Substitutions in a nanobody against a bacterial SWIM-type domain-containing protein

The target was a bacterial SWIM-type domain-containing protein.

Target sequence: MISKIQKAKEYASEPHRIQFKQFTVQFDGIHDGHTVTYNEGQWHCDCHYFEGHGICSHTMAMERVLGVMLPEREQETP

Starting nanobody, numbered sequentially along the chain: EVQLVESGGGVVQPGGSLRLSCVASRILEDESSMAWYRQTPGNQRDWLATIMAFGGTNYADSVKGRFTVSRDNAKNTVYLQMNSLRPEDTALYYCRDHDSGYWGQGTLVTVSS

In silico complex, binder last:
Amino acid sequence: MISKIQKAKEYASEPHRIQFKQFTVQFDGIHDGHTVTYNEGQWHCDCHYFEGHGICSHTMAMERVLGVMLPEREQETP
Amino acid sequence: EVQLVESGGGVVQPGGSLRLSCVASRILEDESSMAWYRQTPGNQRDWLATIMAFGGTNYADSVKGRFTVSRDNAKNTVYLQMNSLRPEDTALYYCRDHDSGYWGQGTLVTVSS
Repeated sequence: MISKIQKAKEYASEPHRIQFKQFTVQFDGIHDGHTVTYNEGQWHCDCHYFEGHGICSHTMAMERVLGVMLPEREQETP
Repeated sequence: EVQLVESGGGVVQPGGSLRLSCVASRILEDESSMAWYRQTPGNQRDWLATIMAFGGTNYADSVKGRFTVSRDNAKNTVYLQMNSLRPEDTALYYCRDHDSGYWGQGTLVTVSS
């Protein structure tokens, strides 16, 4: 018999079972904190660099941290 | 060292479409974030669209709904599909690899009747 705690530990080691749909996080950068949001393939960061480039170190880092827990890598039409 | 080569530019009438390609000559084994920019003479490069390493996309307001960025990792290629082209879209178009910071040499798009 597997207790709920043991099942939780097993699930925690299986990130492929998890798929983030939408989230908002506070990202503490070296100098400033920033809000990073994700909504079904659409990223946003309130940092100035993101405004001018549609990407920043914060969103790149979040992609790497979350890895397989993000939706599949298919391009989405806007 | 990464070399990026844009292609697919040309002359097209207003309302027309073009698809630009950006081929990386070397490694896209790592998942690279790629972006498209354009430049007119005497101005700085304007960001247009980004495709992130894991597939997320973002667009500048000036092209949202008309341009679509996509990638084919098997071909080390990123595309920019440009629809409903306007004379003000006339520019030299560049791709950029944000992981390495390298730029391509550009491909010219002219929208003229």

Every structure and binding outcome described here came from computation, and none from measurement.

1. The substitution F54H, in CDR2 of the nanobody, left predicted binding about the same. Phe54 had packed against Glu63, Gly67 and Leu70 of the target, with its backbone hydrogen-bonded to Glu63. His54 retained the Glu63 contacts, added a side-chain hydrogen bond to that residue and paired its backbone with that of target Arg73, but no longer packed against Gly67 or Leu70. The polar gains may have offset the lost packing. The starting nanobody remained the template, meaning the best design so far.

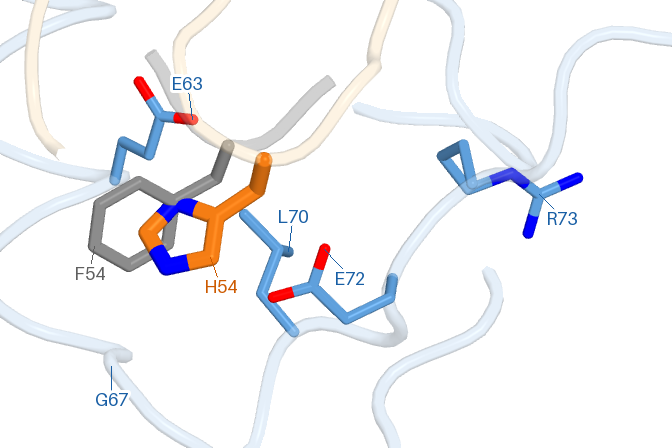
F54H near target Glu63, Gly67, Leu70 and Arg73, with the old side chain in gray, the new one in orange and target residues in blue. The close-ups each come from a single predicted structure, whose polar contacts are dashed; the description keeps to bonds found in a majority of the models.

2. T50Y, also in CDR2, was predicted to impair binding. Thr50 had formed a hydrogen bond with the backbone of target His53 and rested against Gly54 and Ile55 in the adjoining loop. The design could not be placed reliably on the target, so the contacts of Tyr50 were unknown. A bulky ring plausibly did not fit where a short side chain had approached the target backbone so closely.

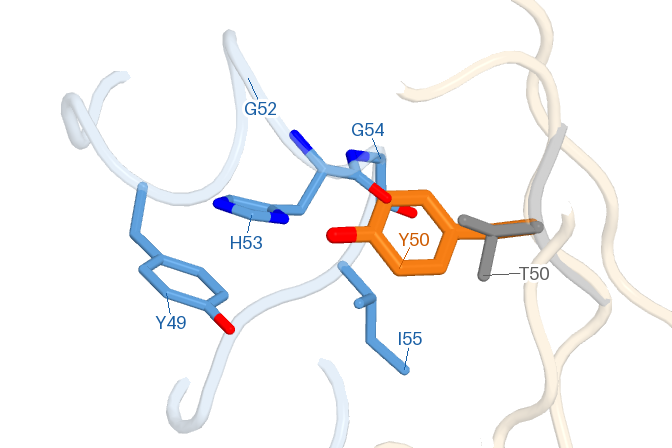
T50Y, laid onto the template's pose, beside target His53, Gly54 and Ile55.

3. With F54R, predicted binding was stronger. Arg54 preserved the contacts of phenylalanine with target Glu63, Gly67 and Leu70. It added hydrogen bonds to the backbones of Gly67 and Leu70, packing and a salt bridge with Glu72, and a main-chain hydrogen bond with Arg73. Unlike histidine, arginine apparently gained polar partners without giving up packing, as its long aliphatic stem can lie along a surface while its charged tip reaches carbonyls and a carboxylate. This design became the template.

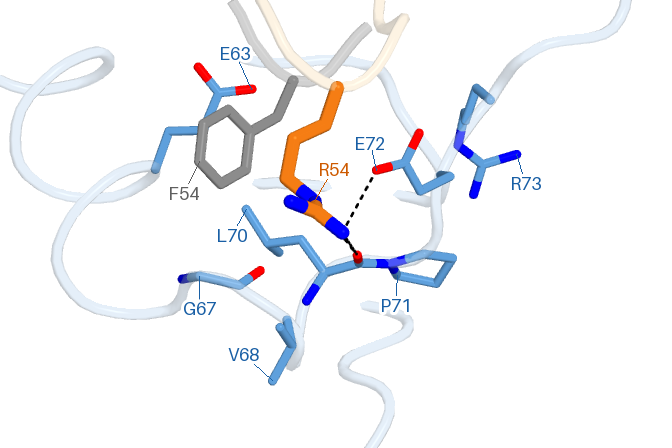
F54R among target Glu63, Gly67, Leu70, Glu72 and Arg73.

4. The design T50L+R54Y underperformed the template by a wide margin in silico. No dependable binding geometry emerged. Leucine lacks the hydroxyl through which Thr50 had bonded to the backbone of target His53, and tyrosine lacks the charge that had paired Arg54 with target Glu72. Either loss could have mattered, but their effects could not be separated.

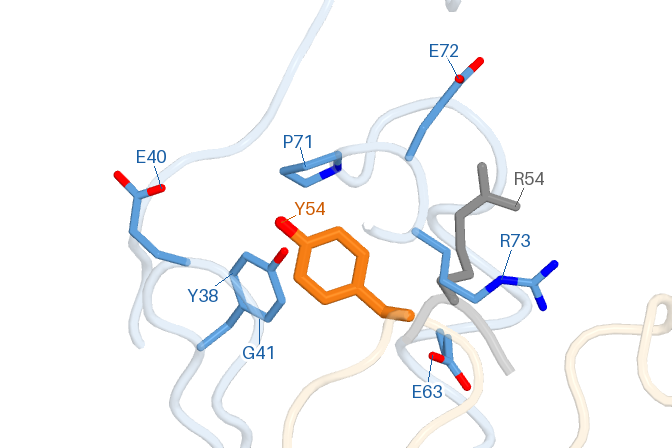
R54Y with target Tyr38, Glu63, Glu72 and Arg73.

5. G56T was predicted to weaken binding. Gly56, in CDR2, had only grazed Gly41 and Arg73 of the target, and the position of the substituted nanobody was too uncertain to assign new contacts. Glycine adopts backbone angles that are difficult for a β-branched residue, so threonine may have strained the loop in this sequence context.

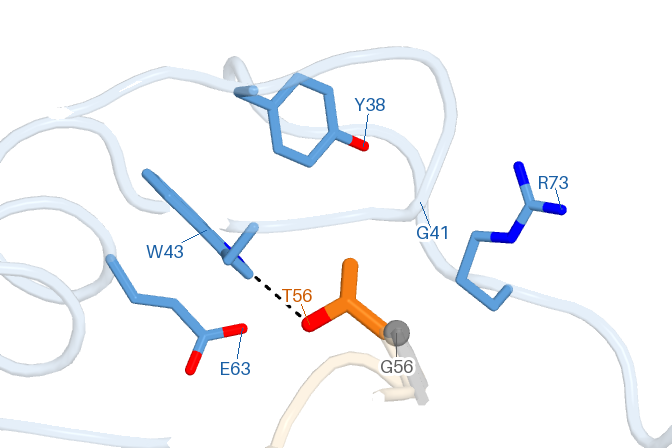
G56T near target Gly41, Trp43, Glu63 and Arg73.

6. By the model, A53S+R54G+G56S was less likely to bind than the template. Ala53 had bonded to target Glu63 through its backbone and Gly56 had made little contact, whereas Arg54 had engaged the target from Glu63 to Arg73. Removal of the arginine side chain was a reasonable suspect, although the two serines may have contributed, and the predicted complex was too uncertain to decide.

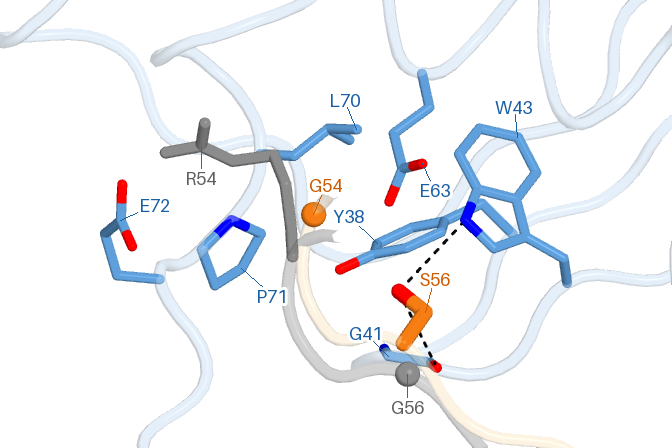
R54G and G56S with target Trp43, Glu63, Leu70 and Glu72.

7. Predicted binding was far weaker for T50Q+R54D+G55W. The model found no reliable arrangement of the two proteins, and each substitution carried a possible cost. Gln50 lengthened a side chain that had sat close to the backbone of target His53. Asp54 brought a negative charge to a position that had faced target Glu63 and Glu72, and Trp55 put a large ring where glycine had just brushed target Arg73.

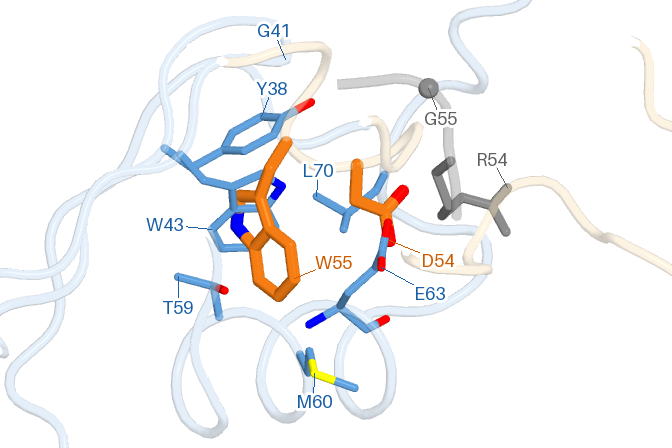
R54D and G55W, laid onto the template's pose, near target Trp43, Thr59, Glu63 and Leu70.

8. G55P underperformed in silico, leaving the F54R design as the template. Gly55 had made only marginal contact with target Arg73, and no trustworthy placement was obtained for Pro55, so the contacts did not explain the result. Proline restricts the backbone, and with the neighbouring residues unchanged it may have held CDR2 in an unsuitable shape.

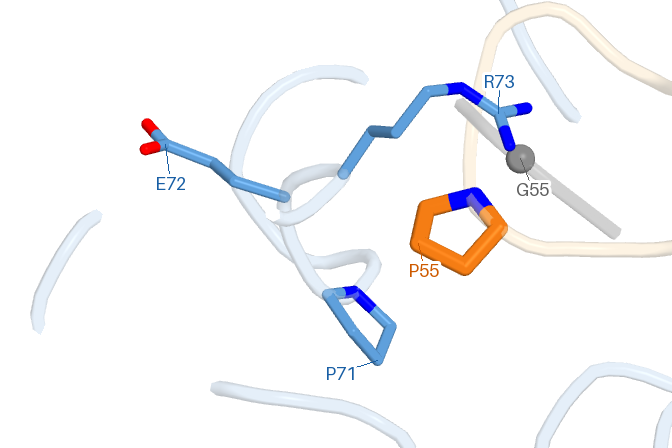
G55P beside target Pro71, Glu72 and Arg73.

9. The combination A53G+G55P+G56T was predicted to improve binding and became the template. Where the two glycines had scarcely met the target, Pro55 now packed against Arg73 and Gln75, while Thr56 lay against Gly41, Gln42 and Trp43 and hydrogen-bonded to Glu63. In the nanobody framework, Arg19 and Tyr79 gained contact with target Pro78, and the Arg71 backbone bonded to target Gln75. In exchange, nanobody residues 53 and 54 lost their backbone bonds to Glu63, Arg54 stopped packing against it, and Thr50 lost its packing with target Gly54. Since G55P and G56T had each been unfavourable alone, the substitutions appeared to depend on one another. Gly53 may have restored the flexibility removed at positions 55 and 56, but no design isolated its role.

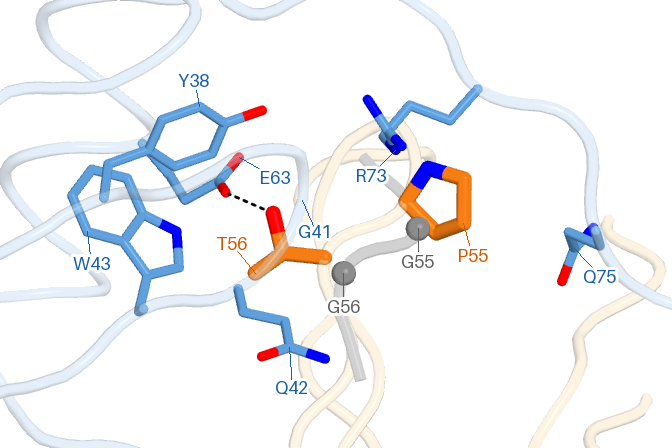
G55P and G56T with target Gly41, Trp43, Glu63, Arg73 and Gln75.

10. S33A+H98V, altering CDR1 and CDR3, outperformed the template in silico and was carried forward. The contacts offered no clear reason. Residue 33 remained at the fringe of target Ile55 and Met60, and Val98 packed against Ile55 as His98 had. Both substitutions reduced polarity beside these hydrophobic side chains, which may have lowered the cost of excluding water, but neither could be credited individually.

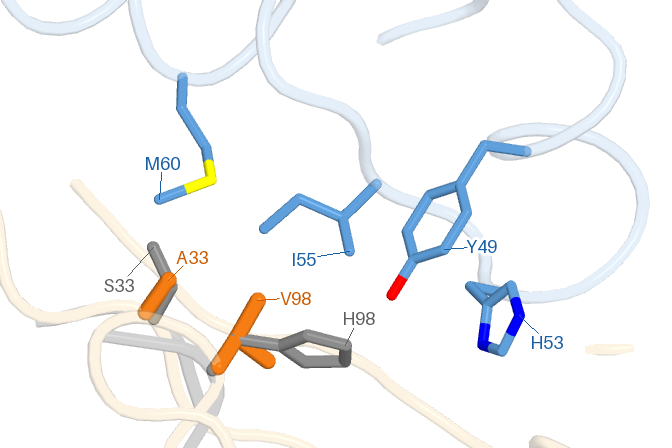
S33A and H98V near target Tyr49, His53, Ile55 and Met60.

11. N58Q, in CDR2, made no appreciable difference to predicted binding. Gln58 maintained the hydrogen bond from Asn58 to the backbone of target Trp43 and also reached target Gly54. Elsewhere, nanobody Thr57 gained a backbone bond to target Gln42, and Val98 met target Met60. However, nanobody Met52 lost its packing with target Ile55 and Thr59, as did Thr56 with target Gly41. The longer amide seemed merely to redistribute contacts, and the template kept Asn58.

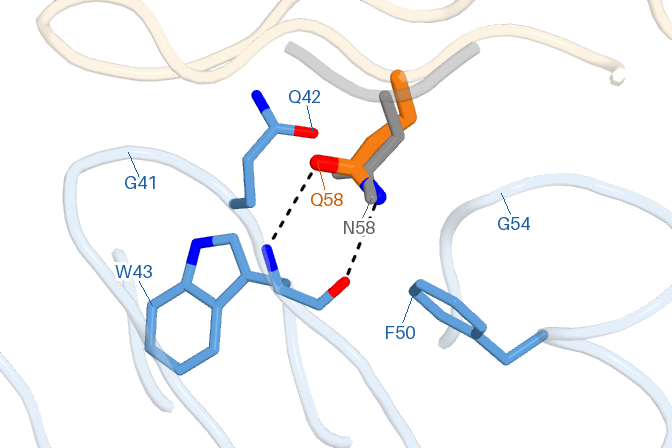
N58Q beside target Gln42, Trp43 and Gly54.

12. E31I, in CDR1, was predicted to strengthen binding. In the template, Glu31 had packed against target Arg64 without forming a salt bridge. Ile31 lay against both Glu63 and Arg64 on that helix, and nanobody Asn58 gained packing with target Trp43. Isoleucine probably suited the aliphatic portions of the two charged side chains, and removing a negative charge near Glu63 may also have helped. The design was adopted as the template.

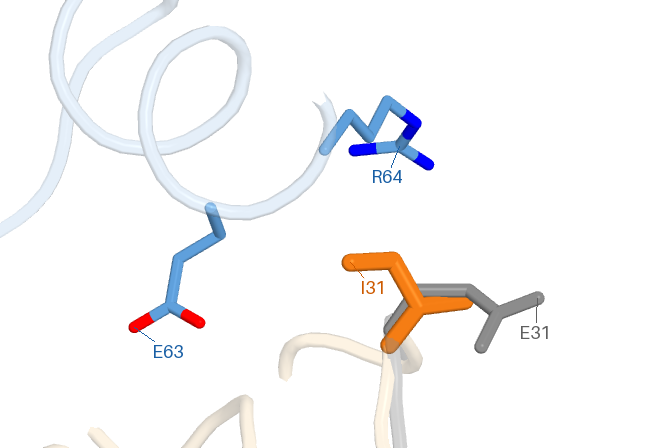
E31I against target Glu63 and Arg64.

13. The design I51L+R54Q+T56I was much less likely to bind, by the model. Its orientation on the target was unresolved. In the template, Ile51 had hardly reached target Gln75, but Arg54 had bonded to the backbones of target Val68 and Leu70 and paired with Glu72, and Thr56 had hydrogen-bonded to target Trp43 and Glu63. Glutamine cannot form the salt bridge and isoleucine has no hydroxyl, so the loss of these polar contacts was a likely, though unisolated, cause.

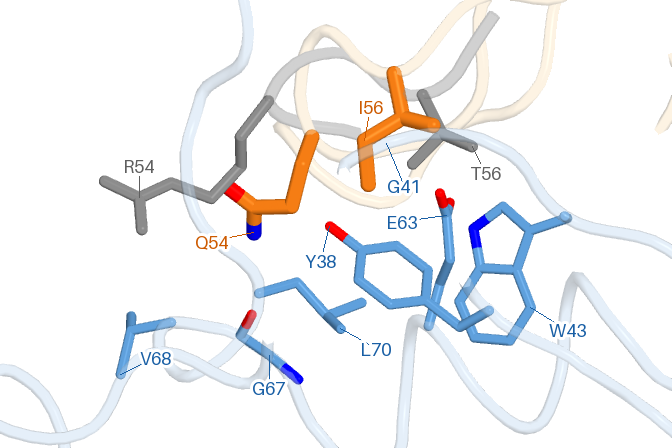
R54Q and T56I with target Trp43, Glu63, Val68 and Leu70.

14. T56Y+D99F was predicted to impair binding severely. Tyr56 lost the hydrogen bonds of threonine to target Trp43 and Glu63, bonding instead to Thr59 and the Gly54 backbone while packing against Trp43, Ile55, Thr59 and Glu63. In CDR3, Phe99 rested on target Met60, which Asp99 had only skimmed. The nanobody also shifted: Ile31 left target Glu63 and Arg64, framework Tyr37 exchanged its bond to target His53 for one to the Gly52 backbone, and Thr50 and Thr57 gained contacts with target Gly54 and Arg73, respectively. One or both rings may have made their new contacts at the expense of the overall fit, and neither was retained.

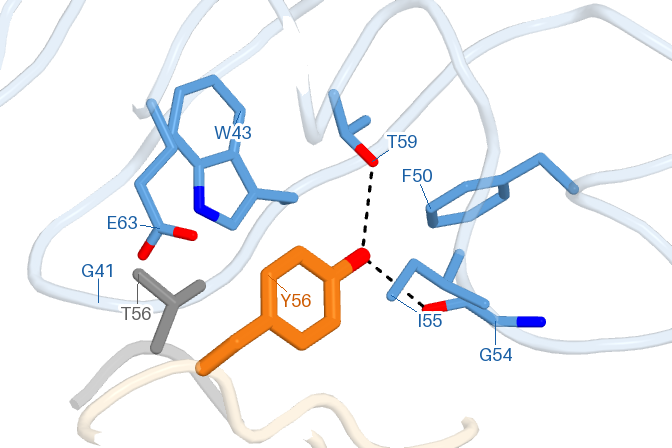
T56Y among target Trp43, Gly54, Ile55, Thr59 and Glu63.

15. For G53T+R54I, predicted binding was much weaker than for the template. The complex could not be modelled with confidence. Isoleucine could replace neither the salt bridge from Arg54 to target Glu72 nor its side-chain bonds to the target backbone. Gly53 had made only slight contact with target Glu63, but two consecutive β-branched residues ahead of Pro55 may also have distorted the loop.

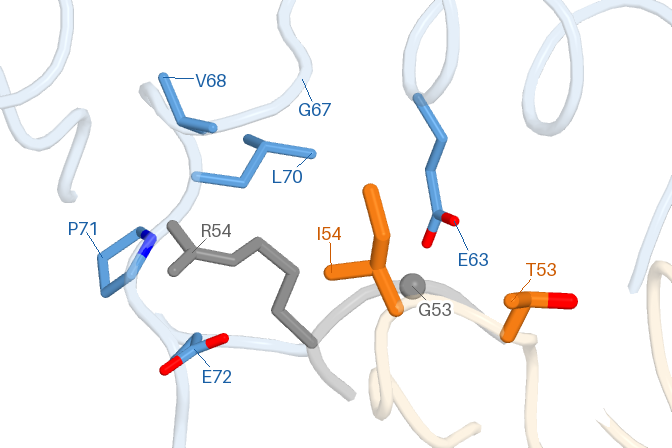
G53T and R54I near target Glu63, Val68, Leu70 and Glu72.

16. A33T, in CDR1, underperformed in silico and was not kept. Ala33 had lain just within reach of target Ile55 and Met60. Thr33 packed against Ile55, but nanobody Arg19 lost contact with target Pro78, and Thr56 lost its hydrogen bond to target Trp43. The larger, branched side chain may have altered the seating of the nanobody enough to loosen distant contacts.

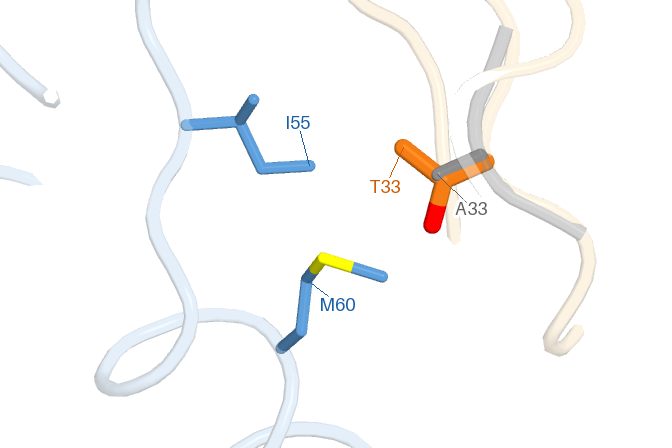
A33T beside target Ile55 and Met60.

The best design overall was design 12, which carried E31I+S33A+A53G+F54R+G55P+G56T+H98V. Its predicted binding was far stronger than that of the starting nanobody, and its interface was modelled with confidence.

Final sequence: EVQLVESGGGVVQPGGSLRLSCVASRILEDISAMAWYRQTPGNQRDWLATIMGRPTTNYADSVKGRFTVSRDNAKNTVYLQMNSLRPEDTALYYCRDVDSGYWGQGTLVTVSS

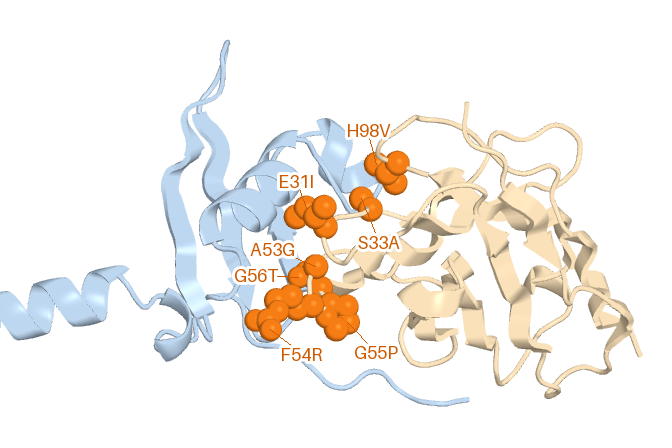
The final complex, with the target in pale blue, the nanobody in pale orange and side chains that differ from the start as orange spheres.

The predictions favoured an interface carried mainly by CDR2. Arginine was preferred at nanobody position 54, where it could pair with target Glu72 and bond to the backbone of the surrounding loop. Gly53, Pro55 and Thr56 were favoured as a unit, with proline against target Arg73 and Gln75 and the threonine hydroxyl bonded to target Trp43 and Glu63. Position 50 suited a short hydroxyl-bearing side chain beside the backbone of target His53, and position 58 accepted either amide. Outside CDR2, the model favoured modest nonpolar residues: isoleucine at 31 against target Glu63 and Arg64, and alanine at 33 together with valine at 98 near target Ile55. Nanobody Tyr37 and Trp47, against target His53, and Met52, against target Ile55 and the neighbouring helix, also supported the interface but were never varied.

The predictions disfavoured larger side chains at nanobody positions 33 and 50, and Pro55 or Thr56 introduced alone. Every design that replaced Arg54 or Thr56 also had weaker predicted binding, although each carried other substitutions. Added local packing was not favoured when it came with a shifted nanobody or the loss of the hydrogen bonds made by Thr56.